Antibody Contacts with a Phage Tail Assembly Protein

The surface covered by this antibody Fv, on a phage tail assembly protein from Pseudomonadota, has two parts: a pair of largely hydrophobic strands joined by an acidic loop, and a helix that runs into the C-terminal tail. All structures and outcomes described here are computed predictions, with no affinity measurements behind them.

Target sequence: MSTVPLSKPITAHGEETAELNFREPTTEDVMQIGVPQLLIPSADGESVGVEVRTKVVGQYIARLAAIPMSSVKQLSIKDFNACTGVVMGFFNGGAE

Starting design: VH: EVQLVESGGGLVQPGGSLRLSCAASGYTISDYSIHWVRQAPGKGLEWIGGIWFEEGFKIFSPKFKGRFTISADTSKNTAYLQMNSLRAEDTAVYYCARGVGFLLLDYWGQGTLVTVSS VL: DIQMTQSPSSLSASVGDRVTITCRASSSIGSWLLHWYQQKPGKAPKLLIYSASFLRSGVPSRFSGSRSGTDFTLTISSLQPEDFATYYCQQFLGRPTFGQGTKVEIK

The two are predicted to dock like this:
């Protein structure tokens, strides 16, 4: 469970919400939503770009913080970016 | 248990070639990326390149592009580093490592020493 | 390329000391792109912390990671004998690069 304090509160489930609590994604979440990134090799073969798929990140915020998409859309850009860091961080969890 | 075991290191003359192997066990090599990292004696870690099996591409540091090639034999669960035109400065311990996510190297082999000297 | 400047390059400390190691990125990178490794002499590096602040399973809670702007910090709250090692940060924006390492030695 990871927590993101919001710099600007949102309305979720009819209540003012000033922080979001994220559960870890399950295999089912990933199968239904997909991955939030695309790895893009450079043409010269010397680097890999990471495209953050912001629509997919939004879906993970809604699913993992248990809030409606309408509440996700209320996030300030600053708060959305903070949530993006948490969501993207989960996709490094391959240490078994 | 996930394990990676490098082999094929040794003494080679400048200008020579050497092929290193990275045998994986406890998982299927094509499910993750594989990376080669080297460490010269008393020095830090230096990434050489990697192969992303599912995405279907290879990336090399510009320093090694053209001299080093990564390949794999998925039926043997083994990756390879082909090193050509070796120089004294290529003397190092060579590690293979499994990559996940945003190049999190979660499992490393024990390394194999390559010594390039006349 | 993103340059990672790791400091200090070495330090001497006693068992029980609080140790802080910093990696500074040459430009802003997402926290999910920064990882920390521990390497003991003659051994391969071992993953310690991923995504700047997530401890790998089995890593003692005395280890923590944090970010402030372009500075990423590894902290050992109470140094133990098994923590004398070299620590590396690693980033992945474009292509992976490692910091030059911080050797933690017995005082």
């Amino acid at each position: 469970m990871s927590t993101v304090p919001l710099s600007k509160p949102i309305t979720a489930h009819g209540e003012e919400t000033a922080e979001l609590n994220f559960r870890e994604p399950t295999t089912e979440d990933v199968m239904q939503i997909g991955v939030p990134q695309l790895l893009i090799p450079s043409a010269d073969g010397e680097s890999v770009g990471v495209e953050v798929r912001t629509k997919v990140v939004g879906q993970y915020i809604a699913r993992l913080a248990a809030i409606p998409m309408s509440s996700v859309k209320q996030l300030s850009i600053k708060d959305f970016n903070a949530c993006t860091g948490v969501v993207m961080g989960f996709f490094n969890g391959g240490a078994e | 248990e996930v394990q990676l075991v490098e082999s094929g290191g040794g003494l080679v003359q400048p200008g020579g070639s050497l092929r290193l192997s990275c045998a994986a066990s406890g998982y299927t090599i094509s499910d993750y990326s594989i990376h080669w990292v080297r460490q010269a004696p008393g020095k830090g870690l230096e990434w050489i390149g990697g192969i992303w099996f599912e995405e279907g591409f290879k990336i090399f540091s510009p320093k090694f592009k053209g001299r080093f090639t990564i390949s794999a034999d998925t039926s043997k669960n083994t990756a390879y580093l082909q090193m050509n035109s070796l120089r004294a400065e290529d003397t190092a311990v060579y590690y293979c490592a499994r990559g996940v996510g945003f190049l999190l190297l979660d499992y490393w082999g024990q390394g194999t020493l390559v010594t390039v000297s006349s | 390329d993103i340059q990672m400047t790791q400091s200090p390059s070495s330090l001497s400390a006693s068992v029980g000391d609080r140790v802080t190691i910093t990696c500074r990125a040459s430009s802003s990178i997402g926290s999910w792109l920064l990882h920390w490794y521990q390497q003991k002499p003659g051994k391969a590096p071992k993953l310690l912390i991923y995504s700047a602040s997530f401890l790998r399973s089995g890593v003692p809670s005395r280890f923590s990671g944090s970010r402030s702007g372009t500075d990423f910090t590894l902290t050992i709250s109470s140094l133990q004998p098994e923590d004398f090692a070299t620590y590396y940060c690693q980033q992945f924006l474009g292509r992976p690069t490692f910091g030059q390492g911080t050797k933690v030695e017995i005082k």

Numbering is sequential along each chain. HC and LC mark the antibody's heavy and light chains, and unprefixed numbered residues belong to the target. Initially, CDR-H2 and CDR-L3 meet the strands and loop around Val48, while CDR-H3, CDR-L1 and CDR-L2 gather around Asn92 at the helix end. Each candidate is made from and compared with the baseline, the best design so far.

1. Swapping HC Tyr32 to Asp in CDR-H1 and HC Glu55 to Asp in CDR-H2 makes predicted binding much weaker. The tyrosine has no stable contact and the glutamate only grazes Leu39, yet the candidate cannot be placed reliably on the target. The contacts do not explain this loss.

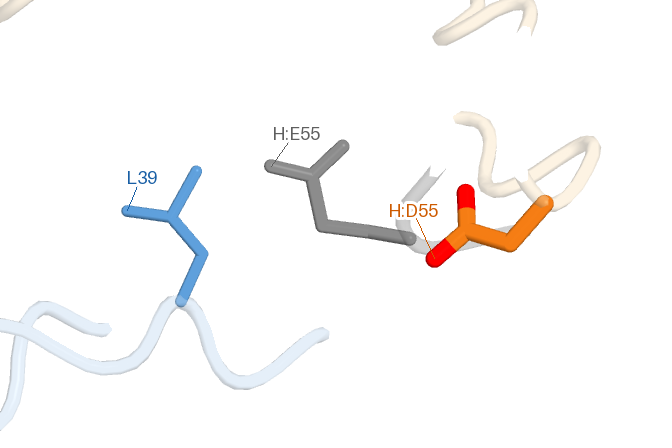
HC Glu55 to Asp near Leu39, overlaid on the baseline pose, with the old side chain gray, the new one orange and the target blue. Only one of the repeated predictions is pictured each time, with dashes for its possible hydrogen bonds; a bond that most other predictions lack is treated as absent in the text.

2. With HC Glu55 to Asp and, in CDR-H3, HC Leu104 to Thr, the modelled interaction gets much weaker. The original residues lie beside Leu39 and against Asn92, respectively, and no dependable pose shows where their shorter replacements sit. Sharing the aspartate with the previous candidate makes that swap suspect, though it is not isolated.

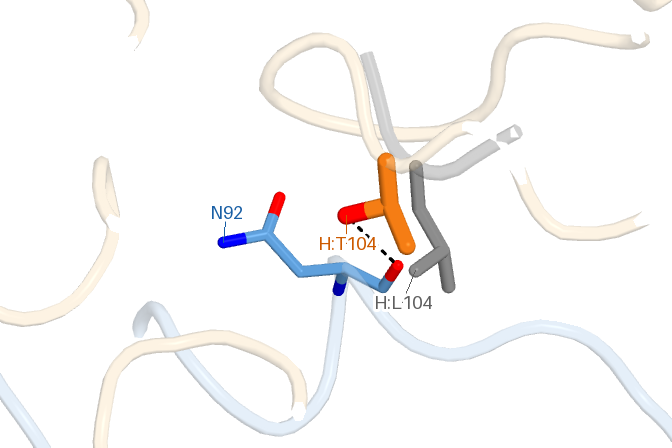
HC Leu104 to Thr beside target Asn92.

3. HC Phe102 to Val in CDR-H3, with LC Phe92 to Leu in CDR-L3, is computed to be unfavorable. HC Phe102 touches Gln37, Val50, Met88, Phe91 and Asn92, and its backbone hydrogen-bonds to Asn92. Valine retains only Val50, while the LC leucine scarcely reaches Val48, which the ring covered. Lost hydrophobic contact is a plausible cause.

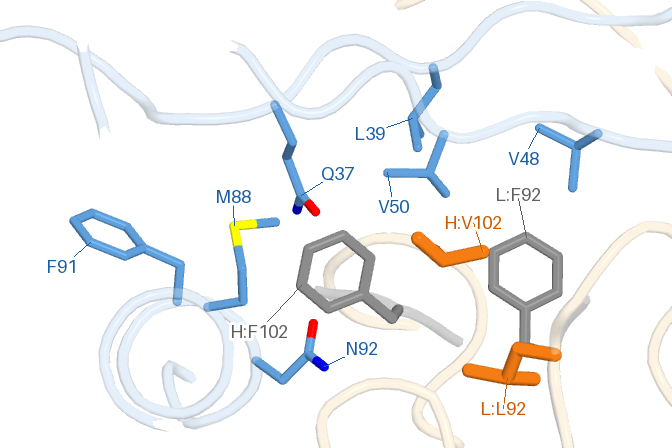
HC Phe102 to Val and LC Phe92 to Leu among target Val48, Val50, Met88 and Asn92.

4. Predicted binding is much weaker for HC Phe57 to Asp in CDR-H2 combined with HC Phe102 to Trp. HC Phe57 rests on Leu39, Pro41 and Val48, a nonpolar patch that probably suits a carboxylate poorly. Tryptophan adds bulk between strand and helix, but the pose is too uncertain to interpret.

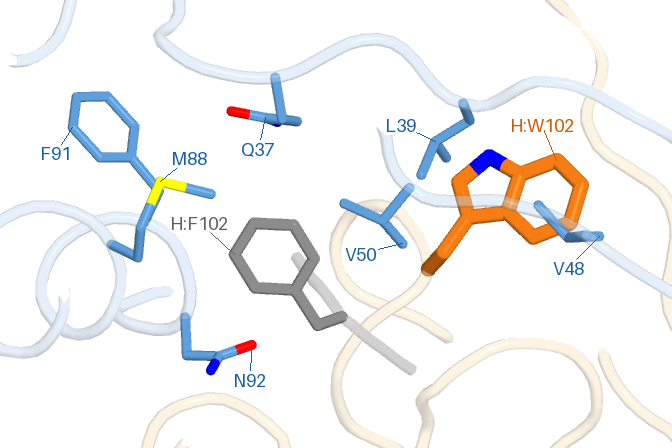
HC Phe102 to Trp, overlaid on the baseline pose, near target Gln37, Val50 and Met88.

5. Changing HC Leu104 to Met and framework LC Tyr50 to Met greatly weakens the modelled interaction. Both original side chains press against Asn92. Flexible methionines may enclose it less firmly, although no trustworthy complex emerges to confirm this.

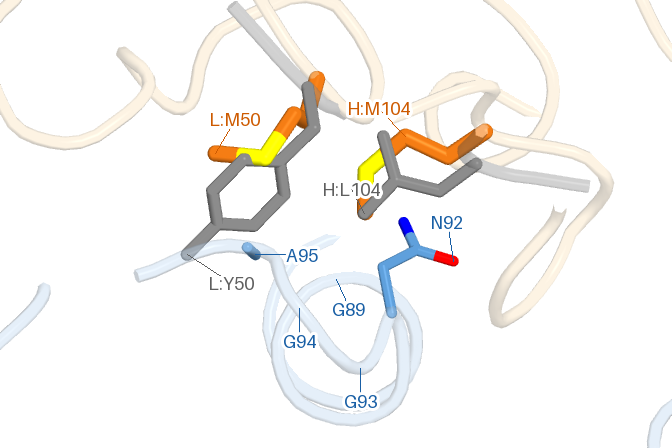
HC Leu104 to Met and LC Tyr50 to Met around target Asn92 and Gly93.

6. HC Gly101 to Ala in CDR-H3 and LC Ser51 to Ala in CDR-L2 are together computed to be highly unfavorable. The glycine skims Phe91 and Asn92, and the serine hydrogen-bonds to Asn92 and the Gly89 backbone. With the new pose unresolved, crowding by the added methyl and loss of the hydroxyl are both possible explanations.

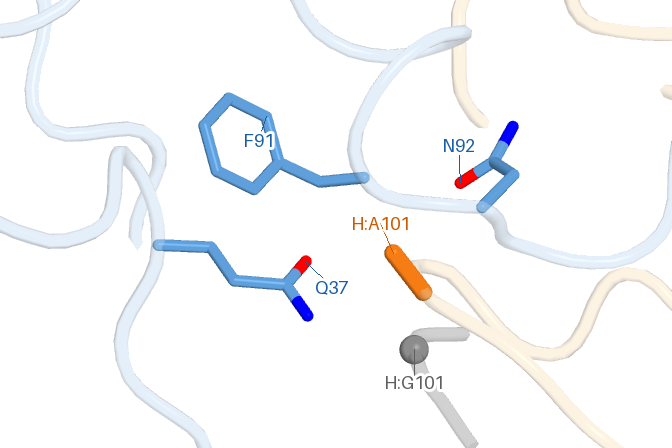
HC Gly101 to Ala near target Gln37, Phe91 and Asn92.

7. For HC Ile59 to Glu in CDR-H2 with HC Leu104 to Ala, predicted binding is far weaker. The isoleucine lies along Pro41 and the stretch from Gly45 to Val48. Glutamate could be repelled by Glu46, and alanine offers Asn92 less surface than leucine, but the candidate has no reliable placement.

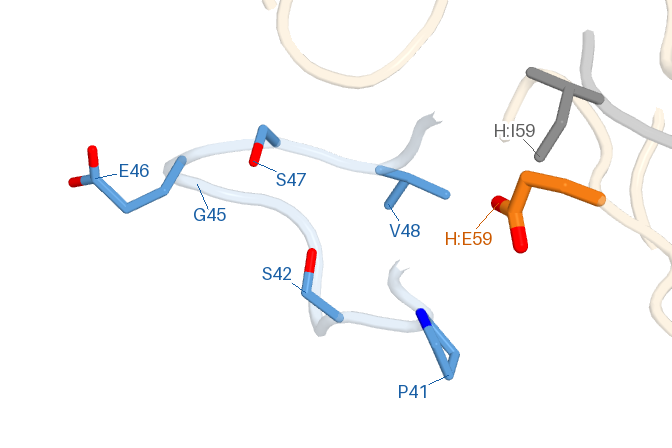
HC Ile59 to Glu beside target Pro41, Glu46 and Val48.

8. The modelled interaction gets much weaker on swapping LC Arg56 to Leu in CDR-L2 and LC Phe92 to Met. The original residues contact Ala95 and Val48, respectively, so both parts of the site may be disturbed at once. The new contacts cannot be assigned with confidence.

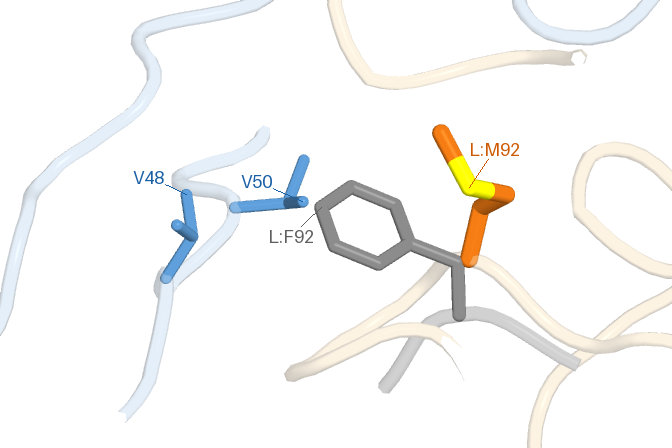
LC Phe92 to Met, overlaid on the baseline pose, near target Val48 and Val50.

9. Pairing HC Gly101 to Tyr with HC Phe102 to His weakens predicted binding. Tyrosine now leans on Phe91 and Asn92, and histidine hydrogen-bonds to Gln37 and Asn92. However, the phenylalanine's contact with Met88 disappears, as does the bond from LC Ser51 to Gly89. The gains apparently do not repay the losses.

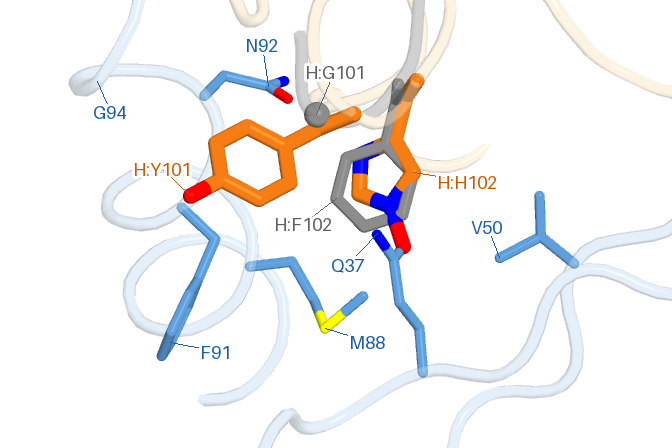
HC Gly101 to Tyr and HC Phe102 to His among target Gln37, Phe91 and Asn92.

10. HC Ile59 to Phe, with LC Trp32 to Val in CDR-L1, is computed to be strongly unfavorable. The tryptophan spans Val52 on the strand and Gly85 and Met88 on the helix, a reach valine probably lacks. Phenylalanine may also crowd the acidic loop where isoleucine fits, though the binding geometry is uncertain.

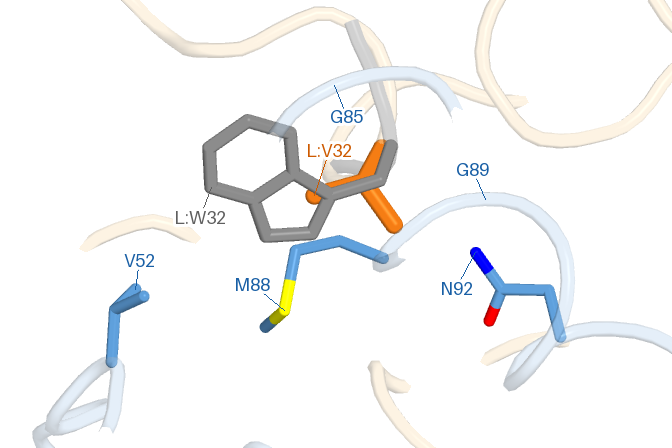
LC Trp32 to Val, overlaid on the baseline pose, near target Val52, Gly85 and Met88.

11. Predicted binding is weaker with HC Ile59 to Thr and HC Leu104 to His. Histidine adds hydrogen bonds to Asn92 that leucine cannot make, but threonine keeps only Gly45 and Val48 of the isoleucine's partners, and LC Ser51 loses its bond to Gly89. Thinner coverage of the loop may outweigh the polar gain.

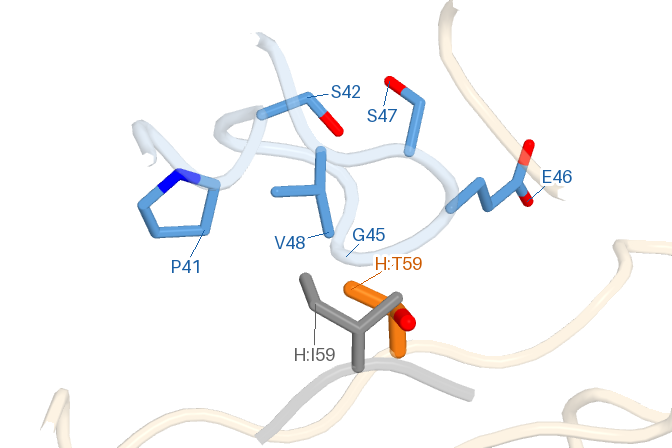
HC Ile59 to Thr beside target Pro41, Gly45 and Val48.

12. Swapping HC Ile59 to Gln and, in CDR-H3, HC Arg98 to Thr leaves the modelled interaction far weaker. The arginine only brushes Gly94, whereas the isoleucine covers much of the acidic loop. No convincing pose results; glutamine may fit that surface poorly, or the arginine may help shape CDR-H3.

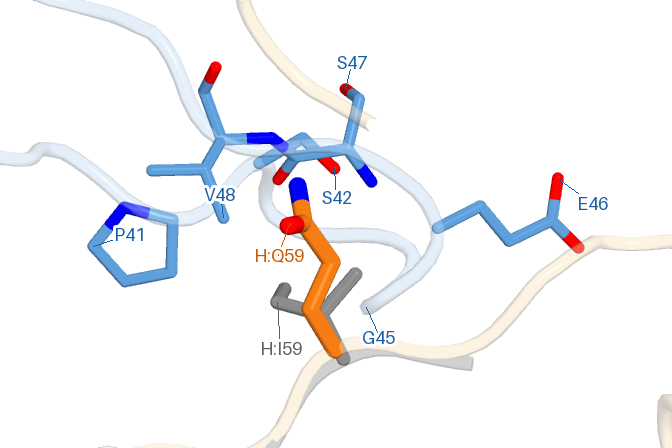
HC Ile59 to Gln, overlaid on the baseline pose, near target Pro41, Glu46 and Val48.

13. The combination of HC Phe102 to Trp and HC Leu104 to Glu is computed to be unfavorable. Tryptophan hydrogen-bonds to the backbones of Met88 and Phe91, and glutamate stays against Asn92. Yet LC Trp32 and LC Ser51 lose their hydrogen bonds to the helix, suggesting that the new residues are accommodated at the light chain's expense.

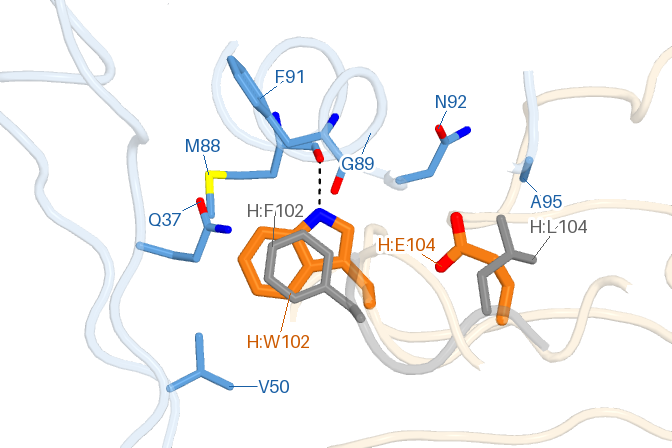
HC Phe102 to Trp and HC Leu104 to Glu around target Met88, Phe91 and Asn92.

14. With HC Leu104 to Thr and, in CDR-L3, LC Gly94 to Lys, the modelled interaction gets much stronger, and both swaps enter the baseline. Threonine keeps the leucine's contact with Asn92 and adds a hydrogen bond to its backbone, while lysine preserves the glycine's backbone pairing with Val48. HC Tyr32 and HC Arg98 now bond to the Ala95 backbone as LC Arg56 leaves that residue, and HC Glu55 settles against Leu39. The same threonine appears in candidate 2, so its bond alone is an incomplete explanation; the accompanying swap evidently matters.

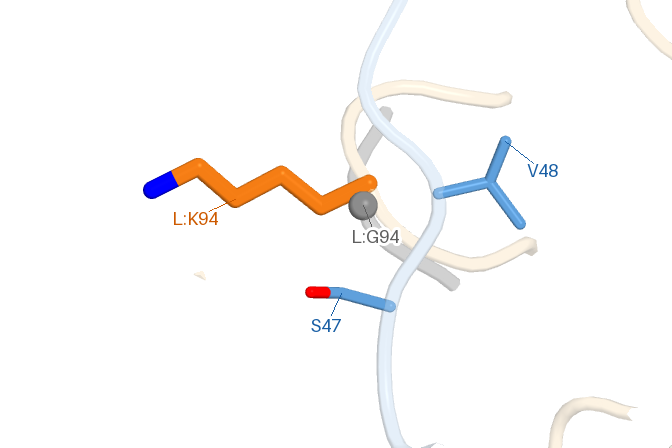
LC Gly94 to Lys beside target Ser47 and Val48.

15. HC Arg98 to Gln, with LC Phe54 to Asp in CDR-L2, gives weaker predicted binding than the new baseline. Glutamine loses the arginine's bond to Ala95. The phenylalanine lies on Gly89 and Phe90, whereas aspartate hardly reaches Gly89. Releasing the tail and uncovering the helix could each contribute.

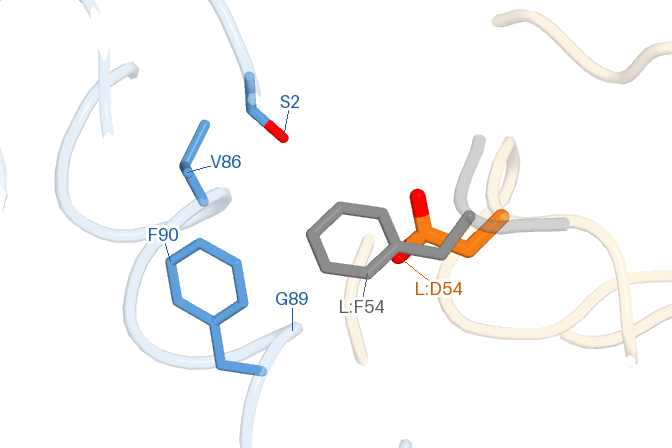
LC Phe54 to Asp near target Val86, Gly89 and Phe90.

16. Predicted binding is essentially unchanged by HC Ile59 to Val and LC Tyr50 to Phe, and neither is retained. Valine gives up Pro41 but still follows Gly45 through Val48, and phenylalanine keeps the tyrosine's contacts with Asn92 and Gly93. A branched aliphatic group and an aromatic ring seem sufficient at these respective positions.

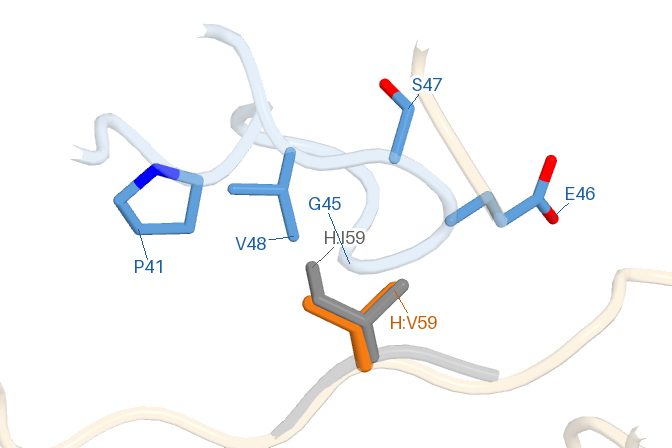
HC Ile59 to Val beside target Pro41, Glu46 and Val48.

17. HC Val100 to Ile and HC Phe102 to Thr, both in CDR-H3, are computed to be favorable and join the baseline. Isoleucine retains Asn92 and Gly94 but not Gly93. Threonine gives up the ring's contacts with Leu39 and Met88, keeps Gln37, Val50 and the backbone bond to Asn92, and adds a side-chain hydrogen bond to Asn92. LC Trp32 and LC Phe92 gain contact with Val52 and Val50, respectively. A compact polar residue may let the light chain sit closer, although neither swap is isolated.

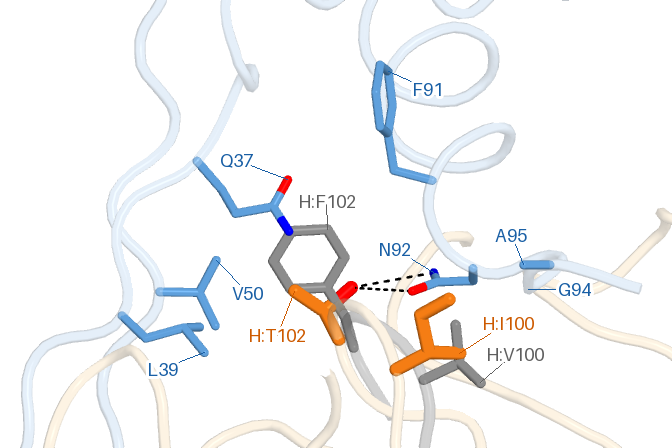
HC Val100 to Ile and HC Phe102 to Thr among target Gln37, Val50, Asn92 and Gly94.

Candidate 17 is the best design overall, with predicted binding much stronger than at the start. It carries HC Val100 to Ile, HC Phe102 to Thr, HC Leu104 to Thr and LC Gly94 to Lys.

Final design: VH: EVQLVESGGGLVQPGGSLRLSCAASGYTISDYSIHWVRQAPGKGLEWIGGIWFEEGFKIFSPKFKGRFTISADTSKNTAYLQMNSLRAEDTAVYYCARGIGTLTLDYWGQGTLVTVSS VL: DIQMTQSPSSLSASVGDRVTITCRASSSIGSWLLHWYQQKPGKAPKLLIYSASFLRSGVPSRFSGSRSGTDFTLTISSLQPEDFATYYCQQFLKRPTFGQGTKVEIK

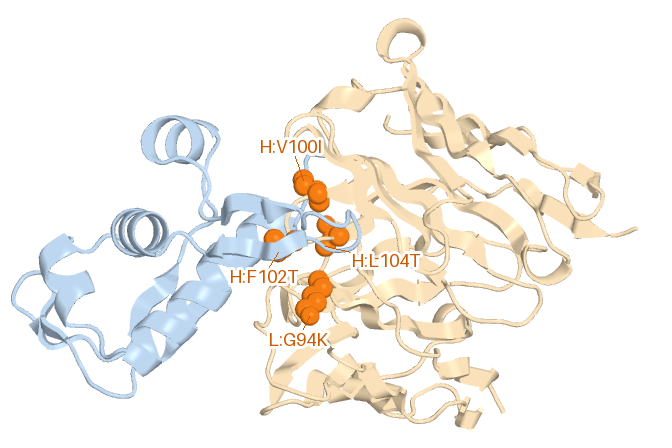
The final complex, with the target pale blue, the antibody pale orange and side chains that differ from the start as orange spheres.

The predictions favor a binder that surrounds Asn92 with small hydroxyl side chains, here HC Thr102, HC Thr104 and LC Ser51, flanked by aliphatic HC Ile100 and an aromatic ring at LC position 50. They also favor hydrophobic cover, from LC Trp32 and LC Phe54 on the helix and from HC Trp52, HC Phe57, LC Phe92 and isoleucine or valine at HC position 59 around Val48. Polar contacts secure the edges: the backbones of HC Phe60 and LC Lys94 pair with Gly45 and Val48, HC Lys65 forms a salt bridge with Glu46, and HC Arg98 holds the Ala95 backbone.

Because every swap is tested with a partner, these preferences remain inferences. The predictions disfavor acidic residues on the nonpolar patches, polar or aromatic replacements at HC position 59, and changes near Asn92 that gain local hydrogen bonds while breaking those of the light chain.